Student: This site on bacterioferritin from Planctomycetota is mostly helical, with leucines, isoleucines and methionines lying among tyrosines and charged residues. How does a minibinder cover the greasy side chains without stripping water from charges it cannot compensate?

Target sequence: MDKEKIIEILNKVRVEELTAIMQYLQHHYRAKGINSPGVSEIFKKISITEMKHAYIVAERITALGGMPTTKIDKINVPEKLEDMIKENYEVEKVAIEDFKKCIKEVSEDITTRRMLEDILADEEEHLDELGKLLED

Starting binder: GKKEEFEKLLEKVKFVKNKEELRELVKEFKKVLDSQPYKDEEVLKFIYQFFYNIFRYHGGDEEIMEQII

Predicted starting complex, target first:
Amino acid sequence: MDKEKIIEILNKVRVEELTAIMQYLQHHYRAKGINSPGVSEIFKKISITEMKHAYIVAERITALGGMPTTKIDKINVPEKLEDMIKENYEVEKVAIEDFKKCIKEVSEDITTRRMLEDILADEEEHLDELGKLLED
Amino acid sequence: GKKEEFEKLLEKVKFVKNKEELRELVKEFKKVLDSQPYKDEEVLKFIYQFFYNIFRYHGGDEEIMEQII
């Protein structure tokens, strides 16, 4: 398994994690409306989980001899609380598919695969929680 | 300004000796954070950097991590 390829894959994951941290934090601080206290707390808790993910991924990149990226992509901050929830739901769906692809690509690196599988489980929990907020 | 305040707090994390000192440092960080009327991109990055330093030097403690924000 080529370490440089694994590092490249993990840095793409790290960009997604850092971007999610910034987006969930901003949604936490800007959430408003009658339902915002509960939803804002959910955004906060998810952001903390994403910070743990970004840390763990950075440690693995370093262990493989790479340099963890600090790149963050554009975030989206809708005005309405429901639109924030819908946005984050779609982000989690994309992230889940990206993690499944990454897991297949690094399958011979057992340590990296196990780490990504644990993160994937958390992302699936985030999707389920956000989906419940969108139900009437 | 506020950047210097955040940077000083980030540096202190390494030198915390025990959980009580870590709790006090988290209170100091939250006080500076709460004094910001707007959480711009730079402030959000300081939040992440503070989390990172705590993980790095003291490991993950869920109770303390939830108190940061």

Tutor: Successive variants let us explore that, each compared with the parent sequence, meaning the best design so far. All structures and outcomes here come from computer predictions, with no experiment behind them.

The binder's third helix supplies much of the starting interface. Its L44 and I47 lie against target L25 and Y29, while its Y48, F51, Y52 and F55 cover a stretch including target L18, M51 and Y55. Substitutions always refer to the binder.

Student: Would L44V/E66D/I69A strengthen the binder's grip on the target?

Tutor: No, it is predicted to weaken it greatly, with no reliable placement on the target. In the parent sequence, L44 touches target L25, Q26 and Y29, E66 makes a backbone hydrogen bond with target K44, and I69 meets target K44 and I48. Every substitution shortens a side chain, so lost reach is a plausible cause.

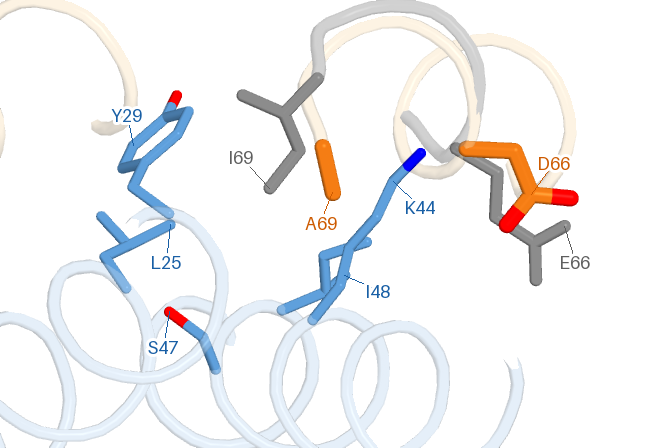
I69A and E66D near target Y29, K44 and I48, with old side chains gray, new ones orange and target residues blue. Only one of the repeated predictions is pictured each time, with dashes for its possible hydrogen bonds; the discussion ignores those that don't recur across predictions.

Student: Would K39Q/F55L/E66Q outcompete the parent sequence?

Tutor: No, it is expected to lose heavily, and its pose is uncertain. The parent's K39 lies against target Y29 and makes a backbone hydrogen bond with target Q26, while F55 covers target K52 and Y55. Two charges and an aromatic ring disappear together, so I cannot separate their effects.

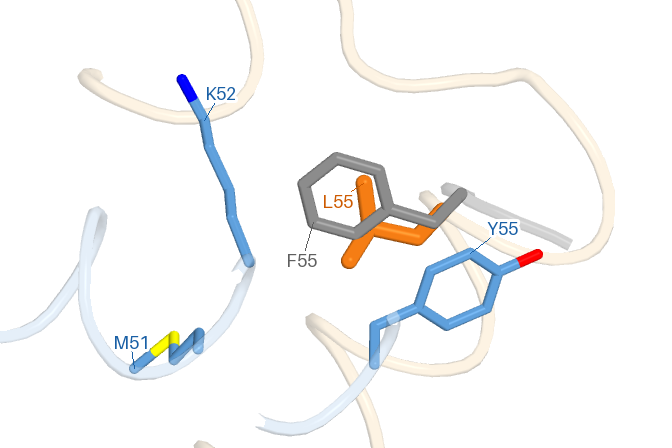
F55L beside target M51, K52 and Y55.

Student: What is the outcome of L10I/L44D/R56K for complex formation?

Tutor: It is predicted to be strongly disfavoured, leaving no dependable pose. Binder L10 has no steady target contact, and R56 only grazes target Y55. I suspect L44D, since it would put a carboxylate, costly to pull out of water, against target L25 and Y29.

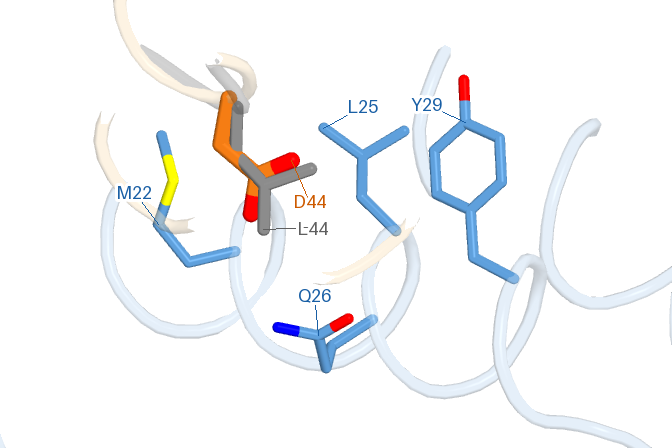
L44D, laid onto the parent's pose, near target M22, L25, Q26 and Y29.

Student: Is K39Q/F51Y going to bind worse?

Tutor: Yes, far worse in the prediction, with no trustworthy arrangement of the chains. Binder F51 rests against target I48 and M51, which offer a tyrosine hydroxyl little hydrogen bonding. But K39Q also appears in an earlier losing variant, so either substitution could be responsible.

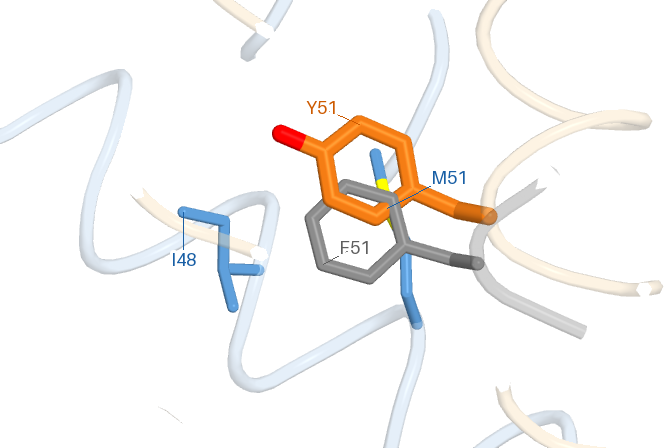
F51Y beside target I48 and M51.

Student: Would L44V/Y52F bind more weakly or more strongly?

Tutor: More weakly, the prediction says. In the binder's third helix, V44 keeps target L25 and reaches M22 but gives up Q26 and Y29. Binder F52 extends beyond target Y55 to L18, M51 and A54, while binder Y48 loses target A54 and its hydrogen bond to R14. The losses apparently outweigh the wider contact at 52.

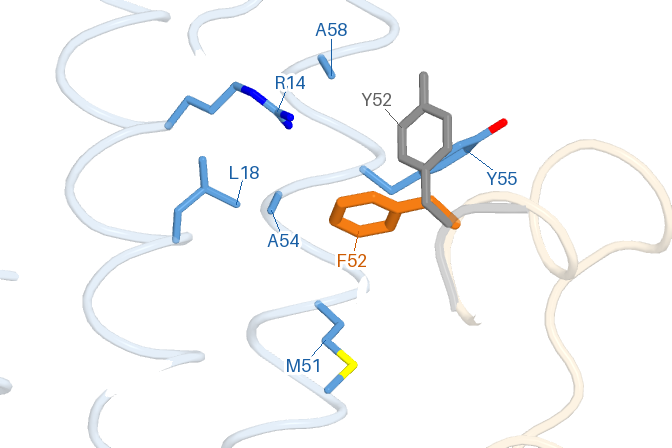
Y52F among target L18, M51, A54 and Y55.

Student: Would K19Q/F55Y tighten the grip?

Tutor: Yes, binding is predicted to strengthen, and this becomes the parent sequence. Position 19, in the binder's second helix, has no steady target contact before or after. The tyrosine at binder 55 meets target K52 and Y55 just as phenylalanine does. A hydroxyl may suit those partly polar neighbours, but the contacts do not explain the gain.

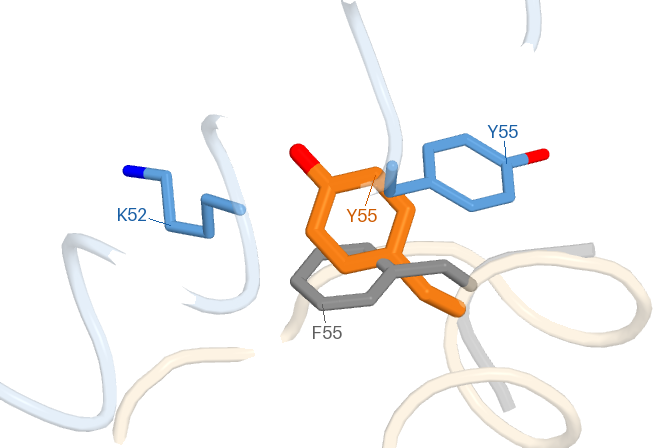
F55Y beside target K52 and Y55.

Student: Would L44R/R56L outcompete this parent sequence?

Tutor: No, it is expected to lose by a wide margin, without a credible pose. Arginine would bring a long, charged side chain to the leucine's place by target L25 and Y29. Meanwhile binder R56, now resting against target Y55, loses its length and charge. Both could be costly.

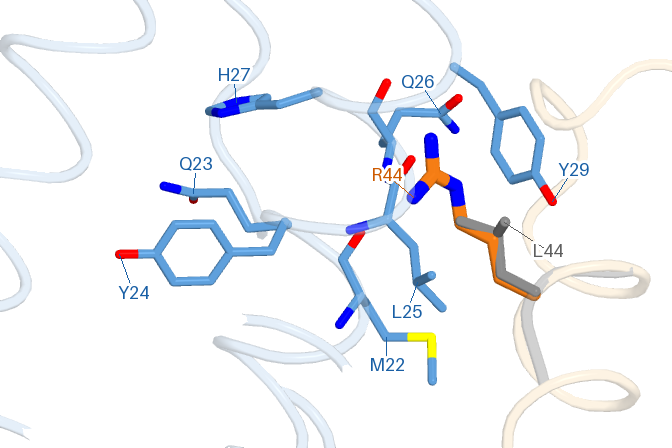
L44R, laid onto the parent's pose, near target L25, Q26 and Y29.

Student: How does L33F/K39M affect complex formation?

Tutor: It is predicted to be strongly disfavoured. Binder F33, in the second helix, makes fuller contact with target Y29 than leucine does, and M39 keeps the lysine's contacts with target Q26 and Y29. Binder Y48 trades target A54 for M22. These contacts do not account for so large a drop, and added contact clearly guarantees nothing.

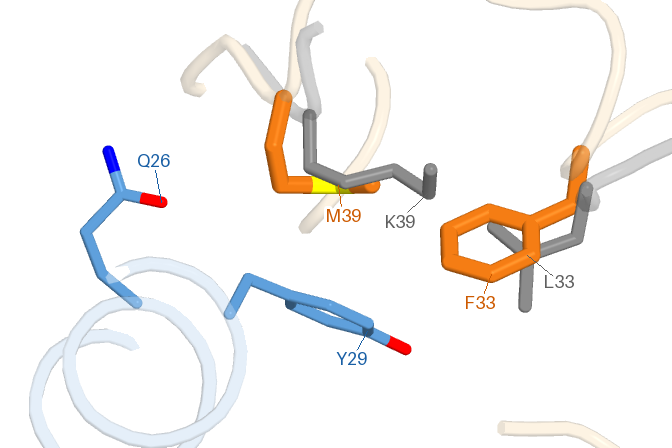
K39M and L33F beside target Q26 and Y29.

Student: Is Y48N/R56E going to bind worse?

Tutor: Yes, much worse by prediction, and its position on the target is unresolved. Binder Y48 spans target L18, I21, M51 and A54 and hydrogen-bonds to R14. Small, polar asparagine could hardly cover that nonpolar patch. The charge reversal beside target Y55 may add to the loss.

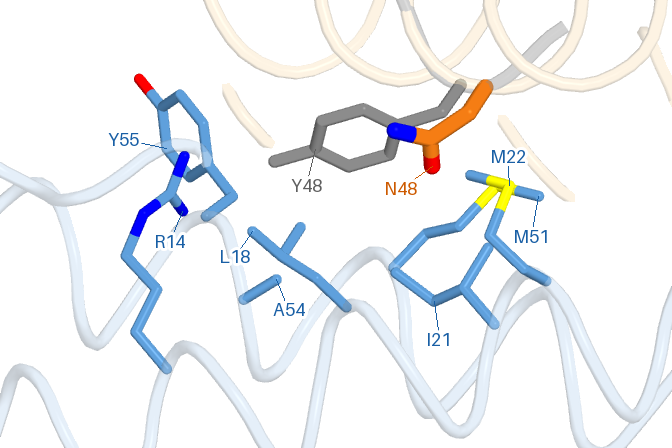
Y48N, laid onto the parent's pose, near target R14, L18, I21 and M51.

Student: Would R56K/E66H bind more weakly or more strongly?

Tutor: Far more weakly, the prediction suggests, with no convincing pose. The parent's E66, in the fourth helix, touches target I48 and makes the backbone bond with target K44. Histidine removes a negative charge near that lysine, while R56K removes the flat guanidinium group near target Y55. Either might matter.

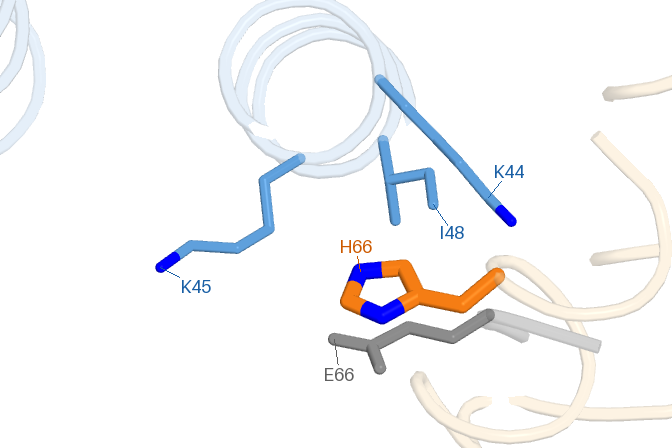
E66H beside target K44, K45 and I48.

Student: Would K39I/R56Y strengthen the grip?

Tutor: No, the predicted grip is weaker. Binder I39 retains the loop's contacts with target Q26 and Y29, and Y56 still meets target Y55, though binder K45 loses target M22. A backbone hydrogen bond can survive a side-chain swap, so keeping it says little about the replacement. Removing two positive charges may contribute.

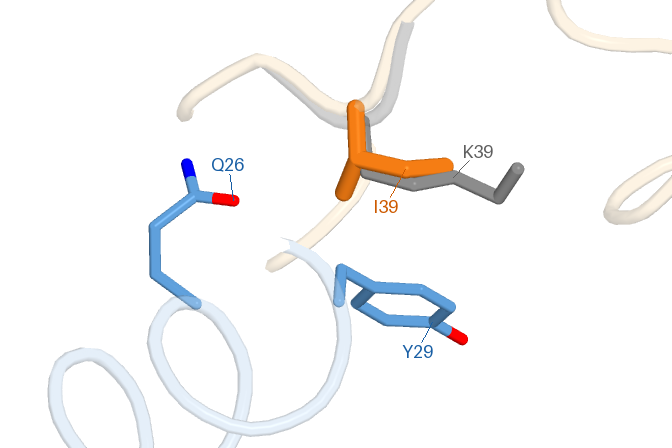
K39I beside target Q26 and Y29.

Student: Would Y52F/Y55M outcompete the parent sequence?

Tutor: Yes, it is expected to, and both substitutions carry forward. Binder F52 again adds target L18, M51 and A54 to its contact with Y55, while binder M55 keeps target K52 and Y55. Binder Y48 gives up target A54 and the R14 hydrogen bond but gains M22 and I72, and binder E41 reaches target M22.

Without its hydroxyl, ring 52 may settle more easily against nonpolar residues. Its similar contacts in L44V/Y52F point toward valine as the liability there, although position 55 also differs.

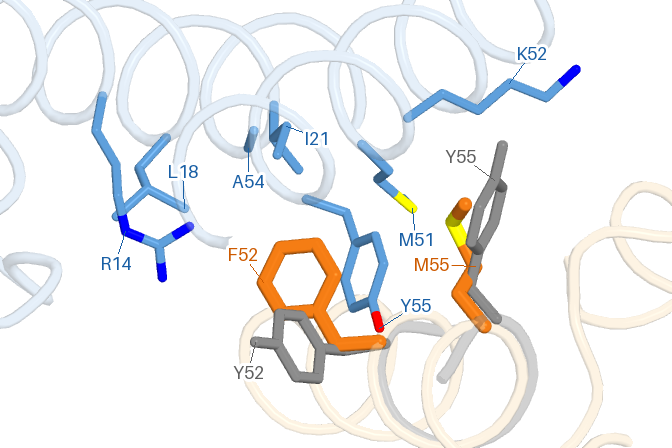
Y52F and Y55M near target L18, M51, K52, A54 and Y55.

Student: What does G1S/V26A/Y48F do to complex formation?

Tutor: It is predicted to be favoured, making this the new parent sequence. Binder positions 1 and 26 have no steady target contact. F48 keeps the tyrosine's neighbours, target L18, I21, M22, M51 and I72. With the R14 bond already gone, shedding the hydroxyl plausibly suits this greasy patch, though the other substitutions may help too.

Elsewhere, binder E62 and M65 meet target I48 as F51 leaves it, and binder I69 gains a backbone hydrogen bond with target H28.

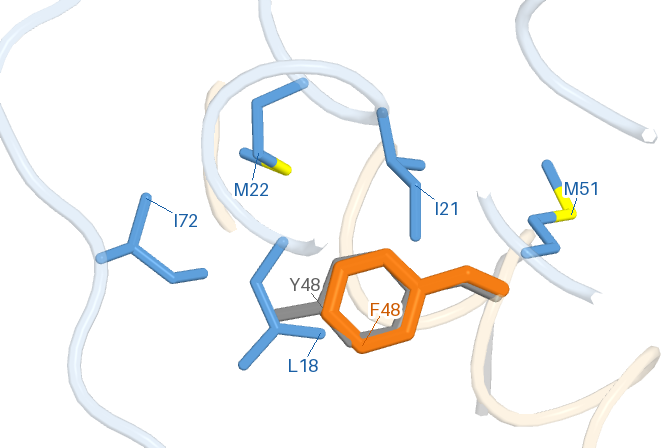
Y48F among target L18, I21, M22, M51 and I72.

Student: Is K45V/F52P going to bind worse?

Tutor: Yes, far worse in the prediction. Binder V45 only brushes target M22, which lysine covers better. P52 keeps target Y55 but abandons L18, M51 and A54. Binder F48 also loses target M51, and R56 loses target Y55. Proline lacks a backbone NH and may distort the third helix, a cost that new fourth-helix contacts apparently cannot offset.

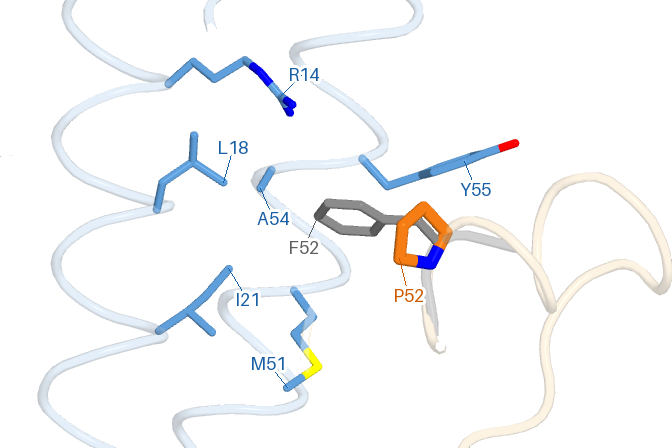
F52P near target L18, M51, A54 and Y55.

Student: Would Q36V/E41I bind more weakly or more strongly?

Tutor: Probably neither, as they are predicted to be roughly equal, so the parent sequence stays. Binder loop position 36 remains without steady contact, and I41 meets target M22 as glutamate does. Binder F48 gains target A54 but loses M22 and I72, while F52 loses target L18. Extra hydrophobicity here brings no evident net benefit.

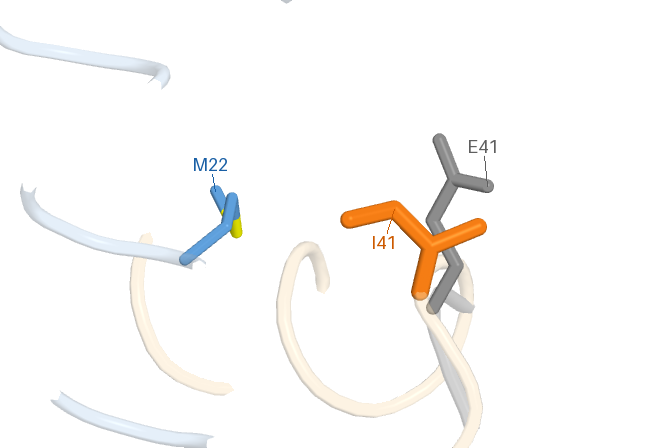
E41I beside target M22.

Student: Would L44E/I68V strengthen the grip?

Tutor: No, a large weakening is predicted, with no settled pose. Binder I68 only skims target Y29, whereas L44 now nestles among target M22, L25, Q26 and Y29. As with aspartate, burying a charge there seems the likelier problem.

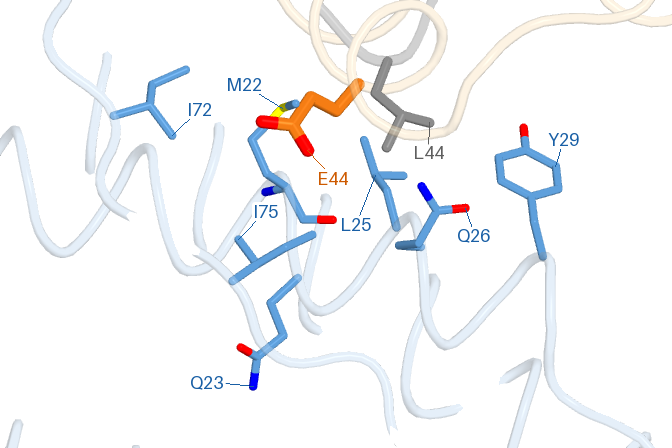
L44E, laid onto the parent's pose, near target M22, L25, Q26 and Y29.

Student: Would L44F/R56Y/I69L outcompete the parent sequence?

Tutor: No, it is expected to lose badly, and no pose is reliable. The binder's terminal I69 touches target L25, H28, Y29, K44 and I48, and leucine branches differently. Phenylalanine may be too bulky at 44, and R56Y alters the contact with target Y55. Positions 44 and 69 stay nonpolar, so shape may matter as well as greasiness.

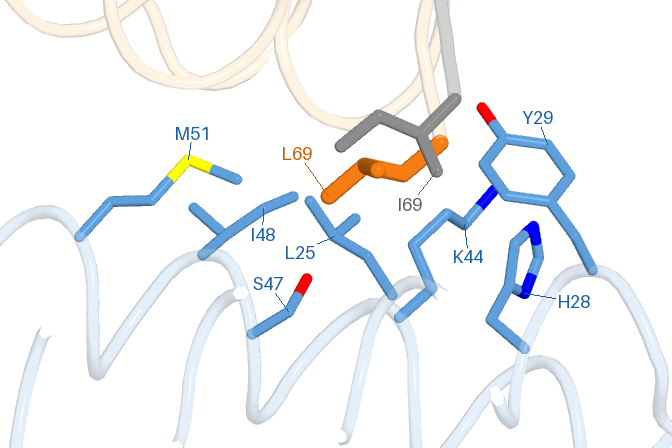
I69L, laid onto the parent's pose, near target L25, H28, Y29, K44 and I48.

Student: How does F48Y/F52H/M55P affect complex formation?

Tutor: It is predicted to be disfavoured. Binder Y48 recovers target A54 and the R14 hydrogen bond but loses M22 and I72. The more polar H52 retains only target Y55, and P55 loses steady contact altogether. The restored bond apparently cannot make up for reduced nonpolar coverage and a proline in the helix.

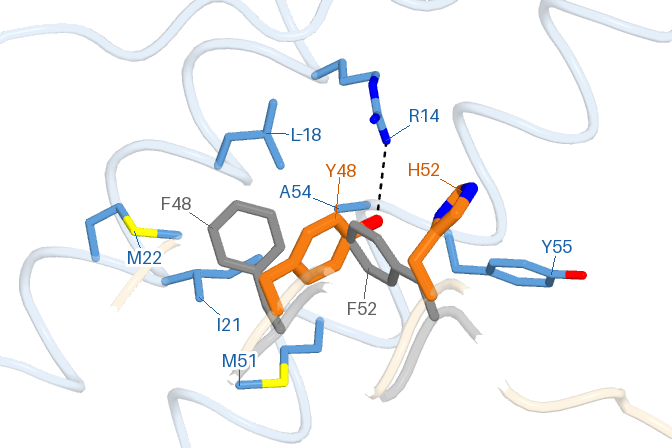
F48Y and F52H near target R14, L18, M22, M51 and Y55.

Student: Which design comes out best overall?

Tutor: The one carrying G1S/K19Q/V26A/Y48F/Y52F/F55M relative to the start. It is predicted to bind far better than the starting binder, with a confidently modelled interface.

Final binder: SKKEEFEKLLEKVKFVKNQEELRELAKEFKKVLDSQPYKDEEVLKFIFQFFFNIMRYHGGDEEIMEQII

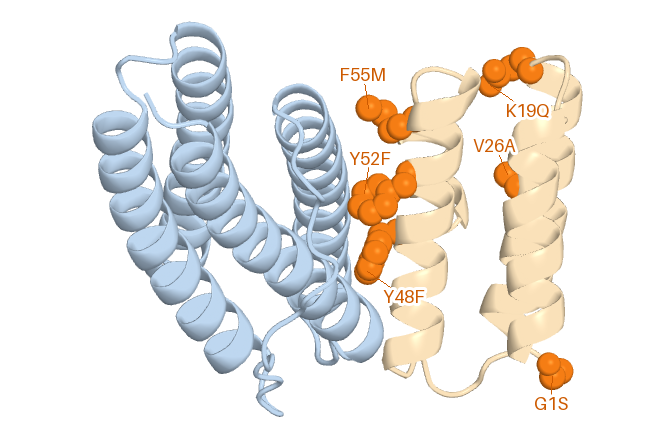
The whole final complex, with the target pale blue, the binder pale orange and side chains that differ from the start as orange spheres.

Student: What does this target want from a binder?

Tutor: The predictions favour a nonpolar helical face, with phenylalanines at binder 48 and 52 covering target L18, I21, M22, M51 and A54. That coverage appears more valuable than the hydrogen bond to target R14. They also favour leucine at 44, beside I47, against target L25 and Y29, since variants with smaller, larger or charged replacements all lose. Binder 55 accepts tyrosine or methionine beside target Y55.

Around that core, the predictions favour keeping binder K39 by target Q26 and Y29, K45 by target M22, F51 by target M51, R56 by target Y55, and E66 and I69 by target K44 and I48. Substitutions always come in groups, so each preference is an inference. What they suggest avoiding is charge at 44, small or polar replacements for the central rings, and proline in the binding helix.